# Reading a minibinder's interface with a response regulator receiver protein

The target is a response regulator receiver protein from Desulfovibrionaceae: MSKRILVVDCNTEERRSLCDVLSANGYQVTVTACTREGLDVIRTQKPDLVALEMDMPSPGGTIFYARMRRDPELRHTPVVVVSSVGPRPAALRKGVPVVQRPAATGVLLDTVSRAMAV

The starting design is a 69-residue minibinder: QSFSLVKEIKFVLEDANGDPLYVTASFYKNKDKTIGKLTLKFEMKDGKTETASEEFPISSLDEDIKDFQ

Structure prediction before any mutation:
Amino acid sequence: MSKRILVVDCNTEERRSLCDVLSANGYQVTVTACTREGLDVIRTQKPDLVALEMDMPSPGGTIFYARMRRDPELRHTPVVVVSSVGPRPAALRKGVPVVQRPAATGVLLDTVSRAMAV
Amino acid sequence: QSFSLVKEIKFVLEDANGDPLYVTASFYKNKDKTIGKLTLKFEMKDGKTETASEEFPISSLDEDIKDFQ
């Protein structure tokens, strides 16, 4: 069974690029353009990993992350930040892998694979 | 914009190492009742604090509060 990845990113080009790379490498990808849509999908699909942009219009990635971690069914779901900026706040740096754009495809795939293996 | 506190929720998150991250979620509404606001204050194990705030349409306020409870 292929692993399922949810992409949450308001930027159309970034979202398409992530979807293309991840799908080409055997992942089942769902894309969402905002955190509200991301929450709806998580509640129904329960993905194996979330690829999250933090720099989004309100409500942004920080609140989305906090909601995941408060939910007992979702709090262990791996998250990888894929962003042109680093994670915010610093608390996210301690437990959340970051792929800073622009990134080589190999770096993205390795980071995603390692996040799901742990 | 003048914001009034509507609800405050305190809870503890766990980071990847199992260390506590203490969170205060404070929900506000503006005087015009058009904008809701959420402020998250994080207190880390070492005593450092960070905050994040986001505004949203007031129509989302009750659902956003419910989702945090």

The site centres on a target helix carrying Thr62 and Ile63, just after a loop formed by Ser58, Pro59 and Gly60. On one side the target offers a nonpolar patch at Pro89, Ala90 and Ala91, and around the edge it displays arginines, including Arg43, Arg67, Arg69 and Arg70. The binder meets this surface with a four-stranded sheet and a helix.

Nothing here has been assayed, so all structures and effects on binding are model predictions. Each variant mutates the template, meaning the best binder so far.

## 1. Leu38→Lys/Phe56→Leu

Leu38, on the binder's third strand, rests against target Ile63, while Phe56, on the fourth, has no steady partner on the target. Given these two mutations, predicted binding drops, and the starting design remains the template.

The variant has no reliable bound position to inspect. Putting a charged lysine against a hydrophobic isoleucine is a likely cost, although the change at position 56 may also contribute.

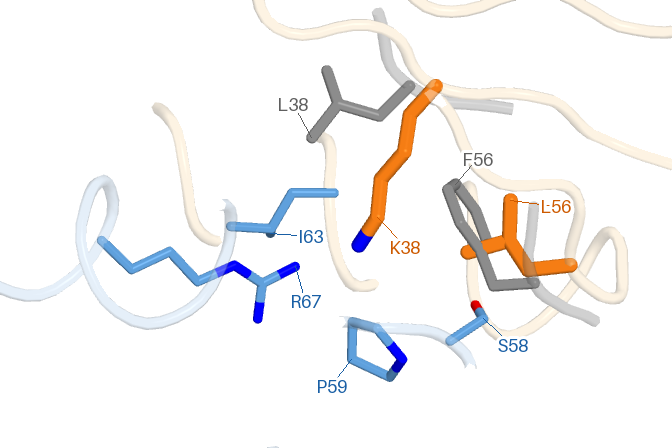
Leu38→Lys/Phe56→Leu, with old side chains in gray, new ones in orange, and target Ser58, Pro59, Ile63 and Arg67 in blue. These views use one predicted model apiece and draw its polar contacts as dashes; the description keeps to bonds found in a majority of the models.

## 2. Glu50→Met

Glu50, on the fourth strand, lies against target Pro89 and Ala90 and hydrogen-bonds to the Ala90 backbone. What Glu50→Met produces is weaker predicted binding, so it is not kept.

The model cannot place this variant with confidence. Methionine could supply similar packing but is a poor hydrogen-bond acceptor, which suggests that the bond to the target backbone matters.

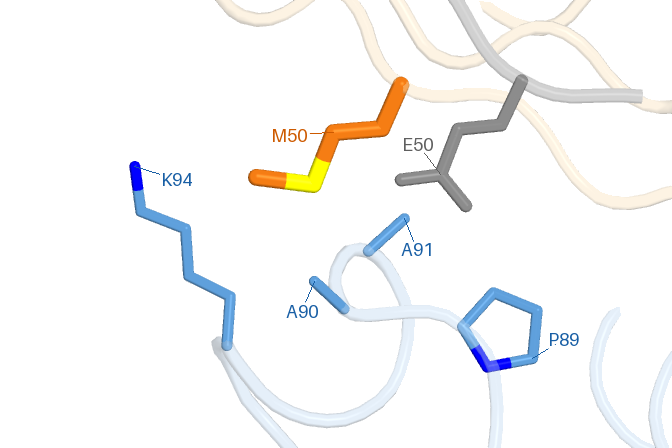
Glu50→Met beside target Pro89, Ala90, Ala91 and Lys94.

## 3. Ala52→His

Ala52, further along the fourth strand, touches target Thr62. The computed outcome for Ala52→His, compared with the template, is a gain, and the mutation is carried forward.

His52 still touches Thr62, and its larger ring plausibly fills the space better. Binder Phe42 trades target Thr62 for Leu92, binder Glu54 leaves target Pro59 and gains a hydrogen bond to Ser58, and binder Glu63 reaches target Arg36. Some of the benefit may come from these adjustments.

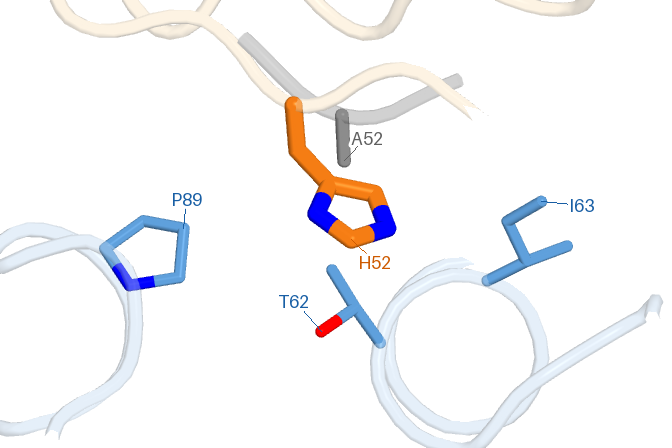
Ala52→His with target Thr62, Ile63 and Pro89.

## 4. Leu21→Arg/Leu40→Glu/Glu54→Gln/Gln69→Met

Leu21, on the second strand, contacts target Ala91, and Leu40, on the third, contacts target Ile63. Glu54 also touches Ile63 and hydrogen-bonds to target Ser58 and the Gly60 backbone, while the terminal Gln69 grazes target Arg70. The modelled interface after these mutations is far less stable, and the template stands.

No trustworthy pose emerges. Replacing two leucines that face nonpolar partners with charged residues is a plausible cause, but the four effects cannot be separated.

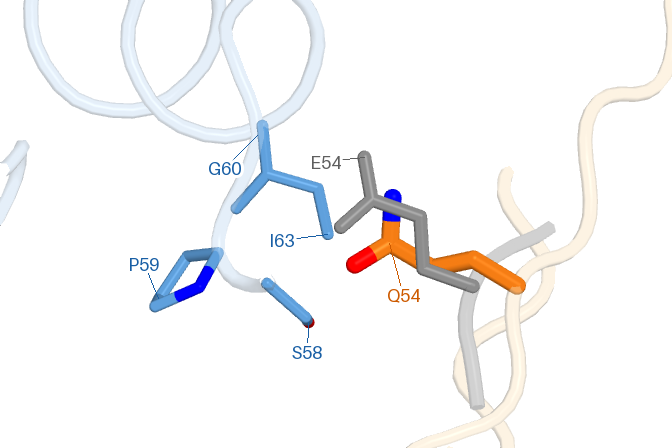
Glu54→Gln, laid onto the earlier design's pose, with target Ser58, Pro59, Gly60 and Ile63.

## 5. Glu54→Phe

Here Glu54, with its hydrogen bonds to target Ser58 and Gly60 and its contact with Ile63, changes alone. Following Glu54→Phe, the complex is predicted to be much less stable, so the glutamate stays.

The binder's placement becomes uncertain. A phenyl ring cannot make those hydrogen bonds and may be too bulky to sit against the target loop.

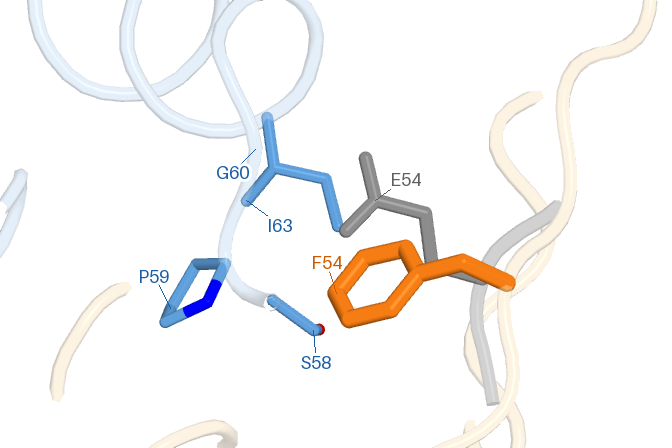
Glu54→Phe, overlaid on the earlier design's pose, near target Ser58, Pro59, Gly60 and Ile63.

## 6. Phe11→Asp/Ala16→Asp/Glu54→His/Gln69→Glu

Phe11, on the first strand, leans on target Arg70, which binder Gln69 only brushes. Ala16, in a loop, touches target Lys94, and Glu54 bonds to the target's Ser58 loop. This variant's predicted affinity decreases sharply, and it is discarded.

There is no dependable structure to explain the loss. Adding acids near basic target residues is evidently not enough here, perhaps because the Phe11 ring is lost and position 54 again has to hold a ring.

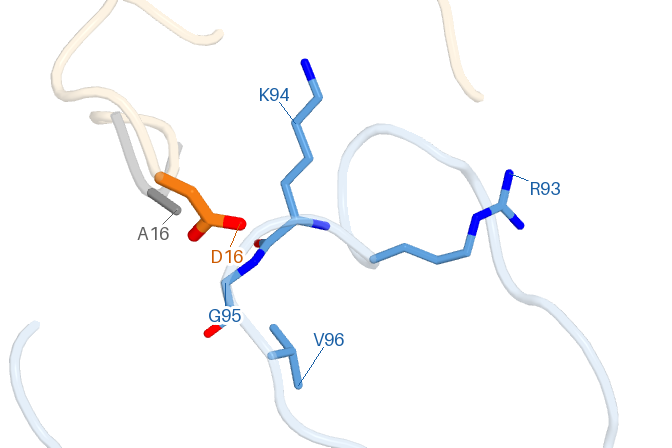
Ala16→Asp, laid onto the earlier design's pose, with target Arg93, Lys94, Gly95 and Val96.

## 7. Lys41→Glu/His52→Ala/Asp64→Asn/Phe68→Trp

Lys41, on the third strand, has no steady target contact, and His52 touches target Thr62. In the binder's helix, Asp64 forms a salt bridge with target Arg36, while Phe68 meets target Ile63 and bonds through its backbone to Arg70. With these mutations, predicted binding drops, and none is kept.

The binder shifts on the target. Trp68 spreads over target Ile63, Ala66, Arg67 and Arg70, Asn64 hydrogen-bonds to target Arg67, and Ala52 still touches Thr62. However, binder positions 63, 64 and 67 all lose target Arg36. That loss and the removal of the helpful histidine may outweigh the tryptophan's broader packing.

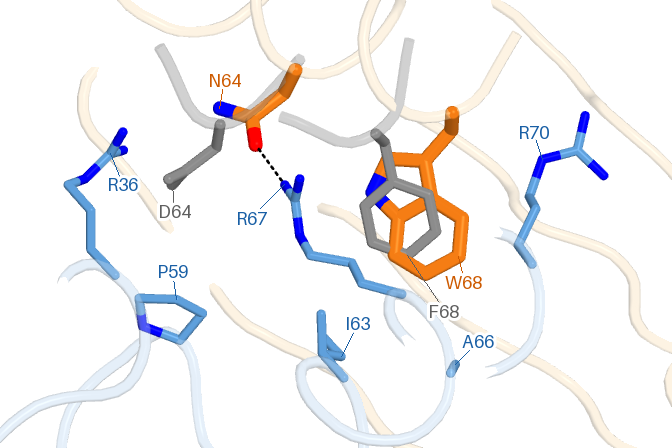
Phe68→Trp/Asp64→Asn among target Arg36, Pro59, Ile63, Ala66, Arg67 and Arg70.

## 8. Phe11→Gln/Leu40→Phe/Glu54→Thr/Phe56→Leu

Phe11 contacts target Arg70, Leu40 contacts target Ile63, Glu54 bonds to the target's Ser58 loop, and Phe56 just reaches Ser58. What this set produces is much weaker predicted binding, leaving the template unchanged.

The model finds no convincing arrangement. Lost aromatic packing at position 11 and crowding at position 40 are both possible, though neither is tested alone.

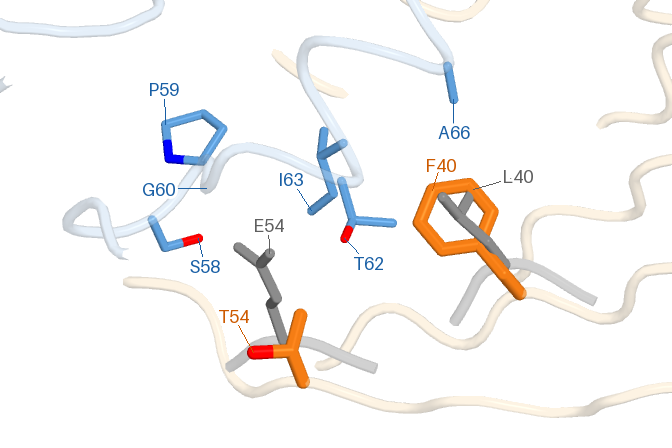
Glu54→Thr/Leu40→Phe, overlaid on the earlier design's pose, with target Ser58, Gly60, Thr62, Ile63 and Ala66.

## 9. Phe42→His

Phe42, on the third strand, sits against target Pro89 and Leu92. The predicted outcome for Phe42→His, relative to the template, is a large loss, so phenylalanine is retained.

The bound position is no longer well defined. Histidine keeps a flat ring but is smaller and more polar, so this patch probably needs a substantial hydrophobic partner.

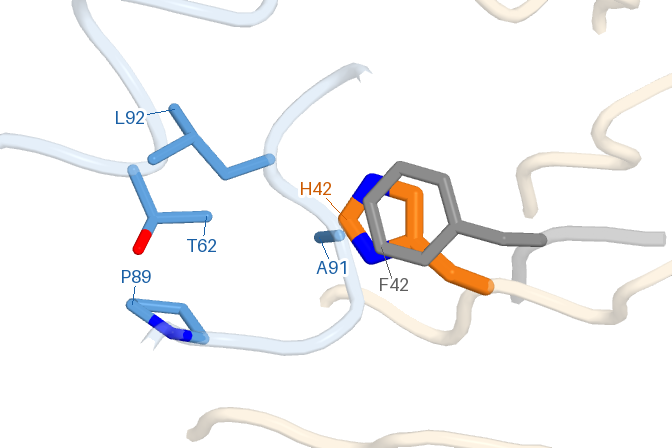
Phe42→His with target Thr62, Pro89, Ala91 and Leu92.

## 10. Leu13→Met/Phe56→Val

Leu13, on the first strand, lies against target Arg69, and Phe56 skims target Ser58. The modelled interface after this pair is plausibly more stable, and the variant becomes the template.

Met13 keeps the Arg69 contact, and Val56 lightly touches target Ser58 and Pro59. Binder Glu54 regains target Pro59, the backbone of binder Glu55 bonds to Ser58 again, and binder Phe68 reaches target Ala66. Flexible methionine may fit the arginine better, or valine, which favors strands, may settle the sheet's edge. Neither can take sole credit.

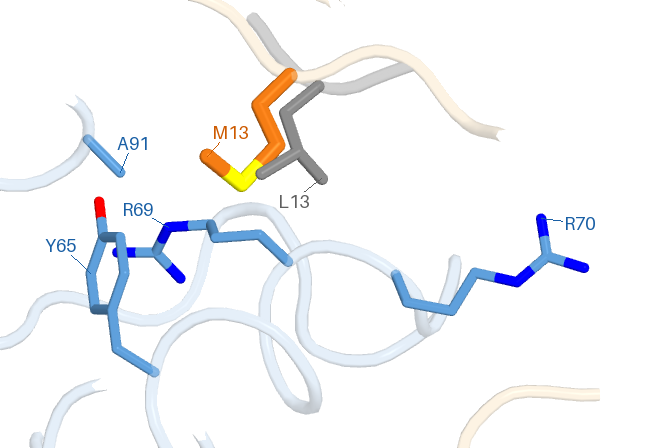
Leu13→Met near target Tyr65, Arg69, Arg70 and Ala91.

## 11. Glu55→Asn

Glu55, on the fourth strand, hydrogen-bonds to target Ser58 through its own backbone. Following Glu55→Asn, the computed complex is about equally stable, and the template keeps Glu55.

Asn55 makes the same bond. Because the main chain supplies this contact, the side chain probably matters little.

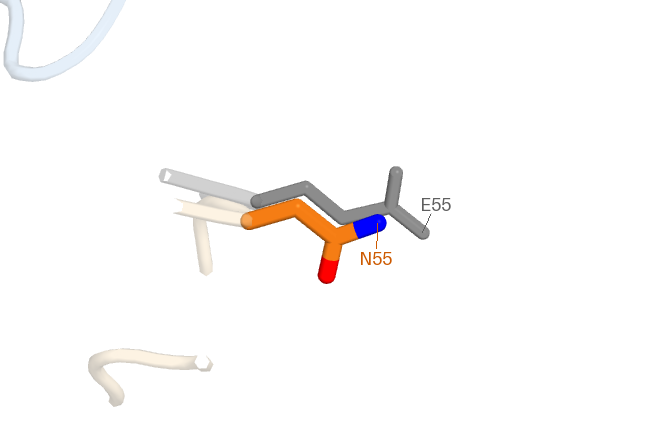
Glu55→Asn, with no target residue close enough to be drawn.

## 12. Glu54→Asp/Gln69→Arg

Glu54 bonds to target Ser58 and Gly60 and rests on Pro59 and Ile63, while Gln69 makes glancing contact with target Arg70. This variant's predicted affinity decreases greatly, and neither mutation is kept.

Asp54 preserves both hydrogen bonds and the Ile63 contact, though it packs against Ser58 in place of Pro59. The binder's new Arg69 still only grazes target Arg70. These contacts do not explain so large a loss, although repulsion from the target's arginines is one possibility.

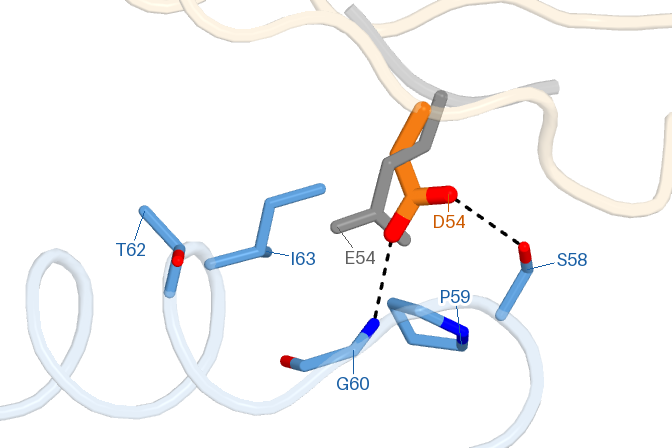
Glu54→Asp with target Ser58, Pro59, Gly60, Thr62 and Ile63.

## 13. Phe11→Glu/Glu50→Phe/Glu55→Gln/Glu63→Gln

Phe11 touches target Arg70, Glu50 bonds to the backbone of target Ala90, the Glu55 backbone bonds to target Ser58, and Glu63, in the helix, contacts target Arg36. Given these mutations, predicted binding drops steeply, and the template is unchanged.

No clear binding mode remains. The result fits the earlier loss on replacing Glu50, and removing the Phe11 ring may add to it.

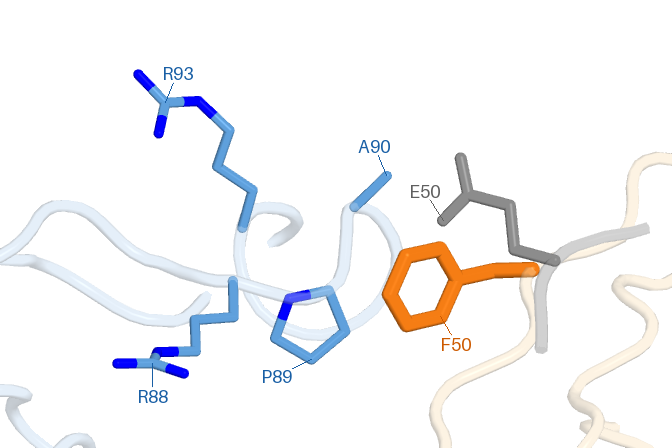
Glu50→Phe beside target Arg88, Pro89, Ala90 and Arg93.

## 14. Ala16→Tyr/Leu38→Ile/Glu55→Ile/Asp64→Glu

Ala16 touches target Lys94, Leu38 touches target Ile63, Glu55 makes its backbone bond to target Ser58, and Asp64 pairs with target Arg36. What these mutations produce is tighter predicted binding, and all four enter the template.

Tyr16 forms a backbone-to-backbone hydrogen bond with Lys94 and lies along the target from Lys94 to Pro97. Ile38 and Ile55 preserve the old contacts, while Glu64 keeps the salt bridge and adds target Pro59. Binder Met13, Val56 and Ser60 gain packing against target Ala66, Ser58 and Pro59, respectively, although binder Phe68 leaves Ile63. The gain may reflect extra packing, the strand preference of the isoleucines, or both.

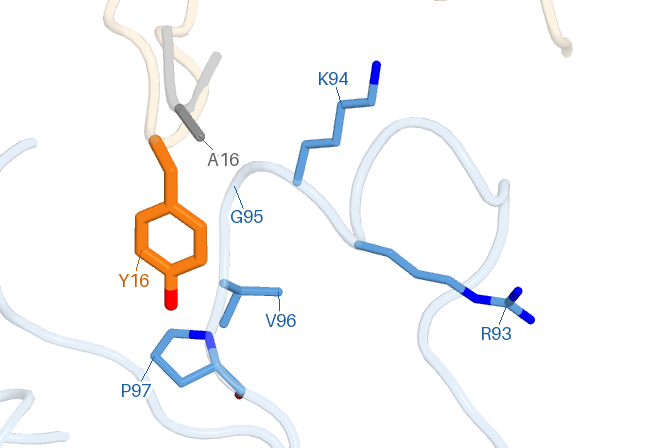
Ala16→Tyr with target Arg93, Lys94, Gly95, Val96 and Pro97.

## 15. Tyr16→Ala/Asn30→Asp

Tyr16 covers target Lys94 to Pro97, whereas Asn30, on the second strand, has no lasting target contact. The predicted outcome against the template is a wash, so the template stays.

Ala16 loses the ring's packing but keeps the backbone bond to Lys94, and binder His52 gains target Pro89. Unless Asp30 compensates, the tyrosine side chain contributes less than its broad contact suggests.

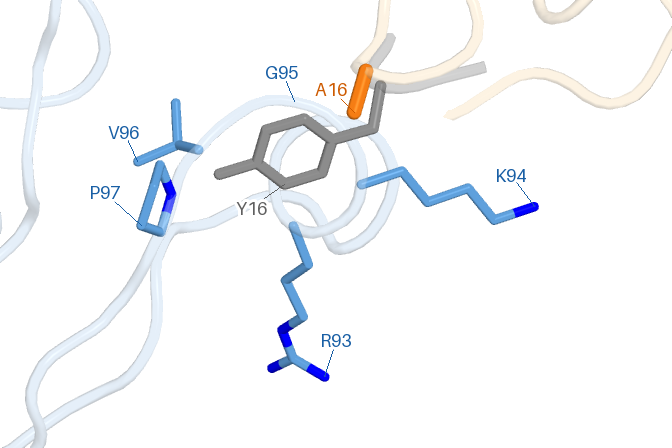
Tyr16→Ala with target Arg93, Lys94, Gly95, Val96 and Pro97.

## 16. Glu54→Ser

Glu54 hydrogen-bonds to target Ser58 and Gly60 and lies against Ser58, Pro59 and Ile63. The modelled interface after Glu54→Ser is plausibly as stable as before, and the template keeps its glutamate.

Ser54 touches target Pro59 and bonds to its backbone, while binder Val56 and Ser60 lose their packing against target Ser58 and Pro59, respectively. In this template, the negative charge appears dispensable, perhaps because a small polar residue can bond to the loop another way.

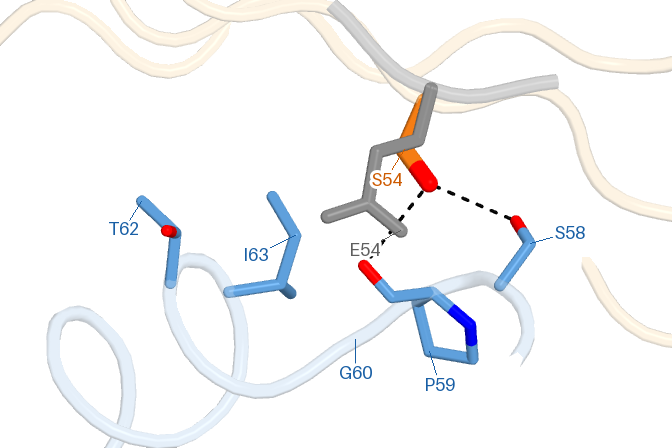
Glu54→Ser near target Ser58, Pro59, Gly60, Thr62 and Ile63.

## What the target wants from a binder

The best design is variant 14, predicted to bind far better than the start: QSFSLVKEIKFVMEDYNGDPLYVTASFYKNKDKTIGKITLKFEMKDGKTETHSEIVPISSLDEEIKDFQ

It carries Leu13→Met/Ala16→Tyr/Leu38→Ile/Ala52→His/Glu55→Ile/Phe56→Val/Asp64→Glu.

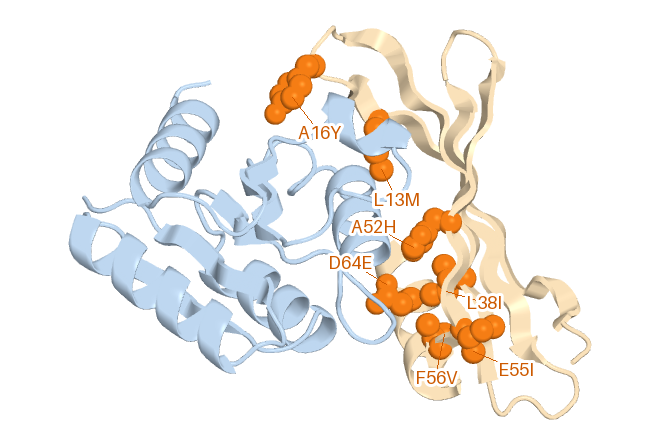
The final complex, with the target in pale blue, the binder in pale orange and side chains that differ from the start as orange spheres.

The predictions favor a largely hydrophobic sheet face. Binder Ile38 and Leu40 cover target Ile63, Phe42 meets target Pro89 and Leu92, Leu21 and Met44 meet target Ala91, and Phe11 and Met13 lie along the target helix around Ala66 and Arg69. Single mutations give the clearest support to phenylalanine at 42, histidine at 52 against target Thr62, and glutamate at 50 bonding to the target's Ala90 backbone.

At the edges, they favor acidic helix residues at binder positions 63, 64 and 67 facing target Arg36, with Phe68 packed against the target's Ala66, Arg67 and Arg70. Position 54 accepts glutamate or serine, each bonding to the target's Ser58 loop. Positions 16 and 55 hydrogen-bond through the backbone and appear to allow some choice of side chain.

The predictions argue against a bulky ring at 54, a polar ring at 42 and a nonpolar replacement at 50. With less certainty, since these changes only appear in combinations, they also disfavor charges at 21, 38 and 40, removal of the Phe11 ring, and an arginine at the binder's C-terminus.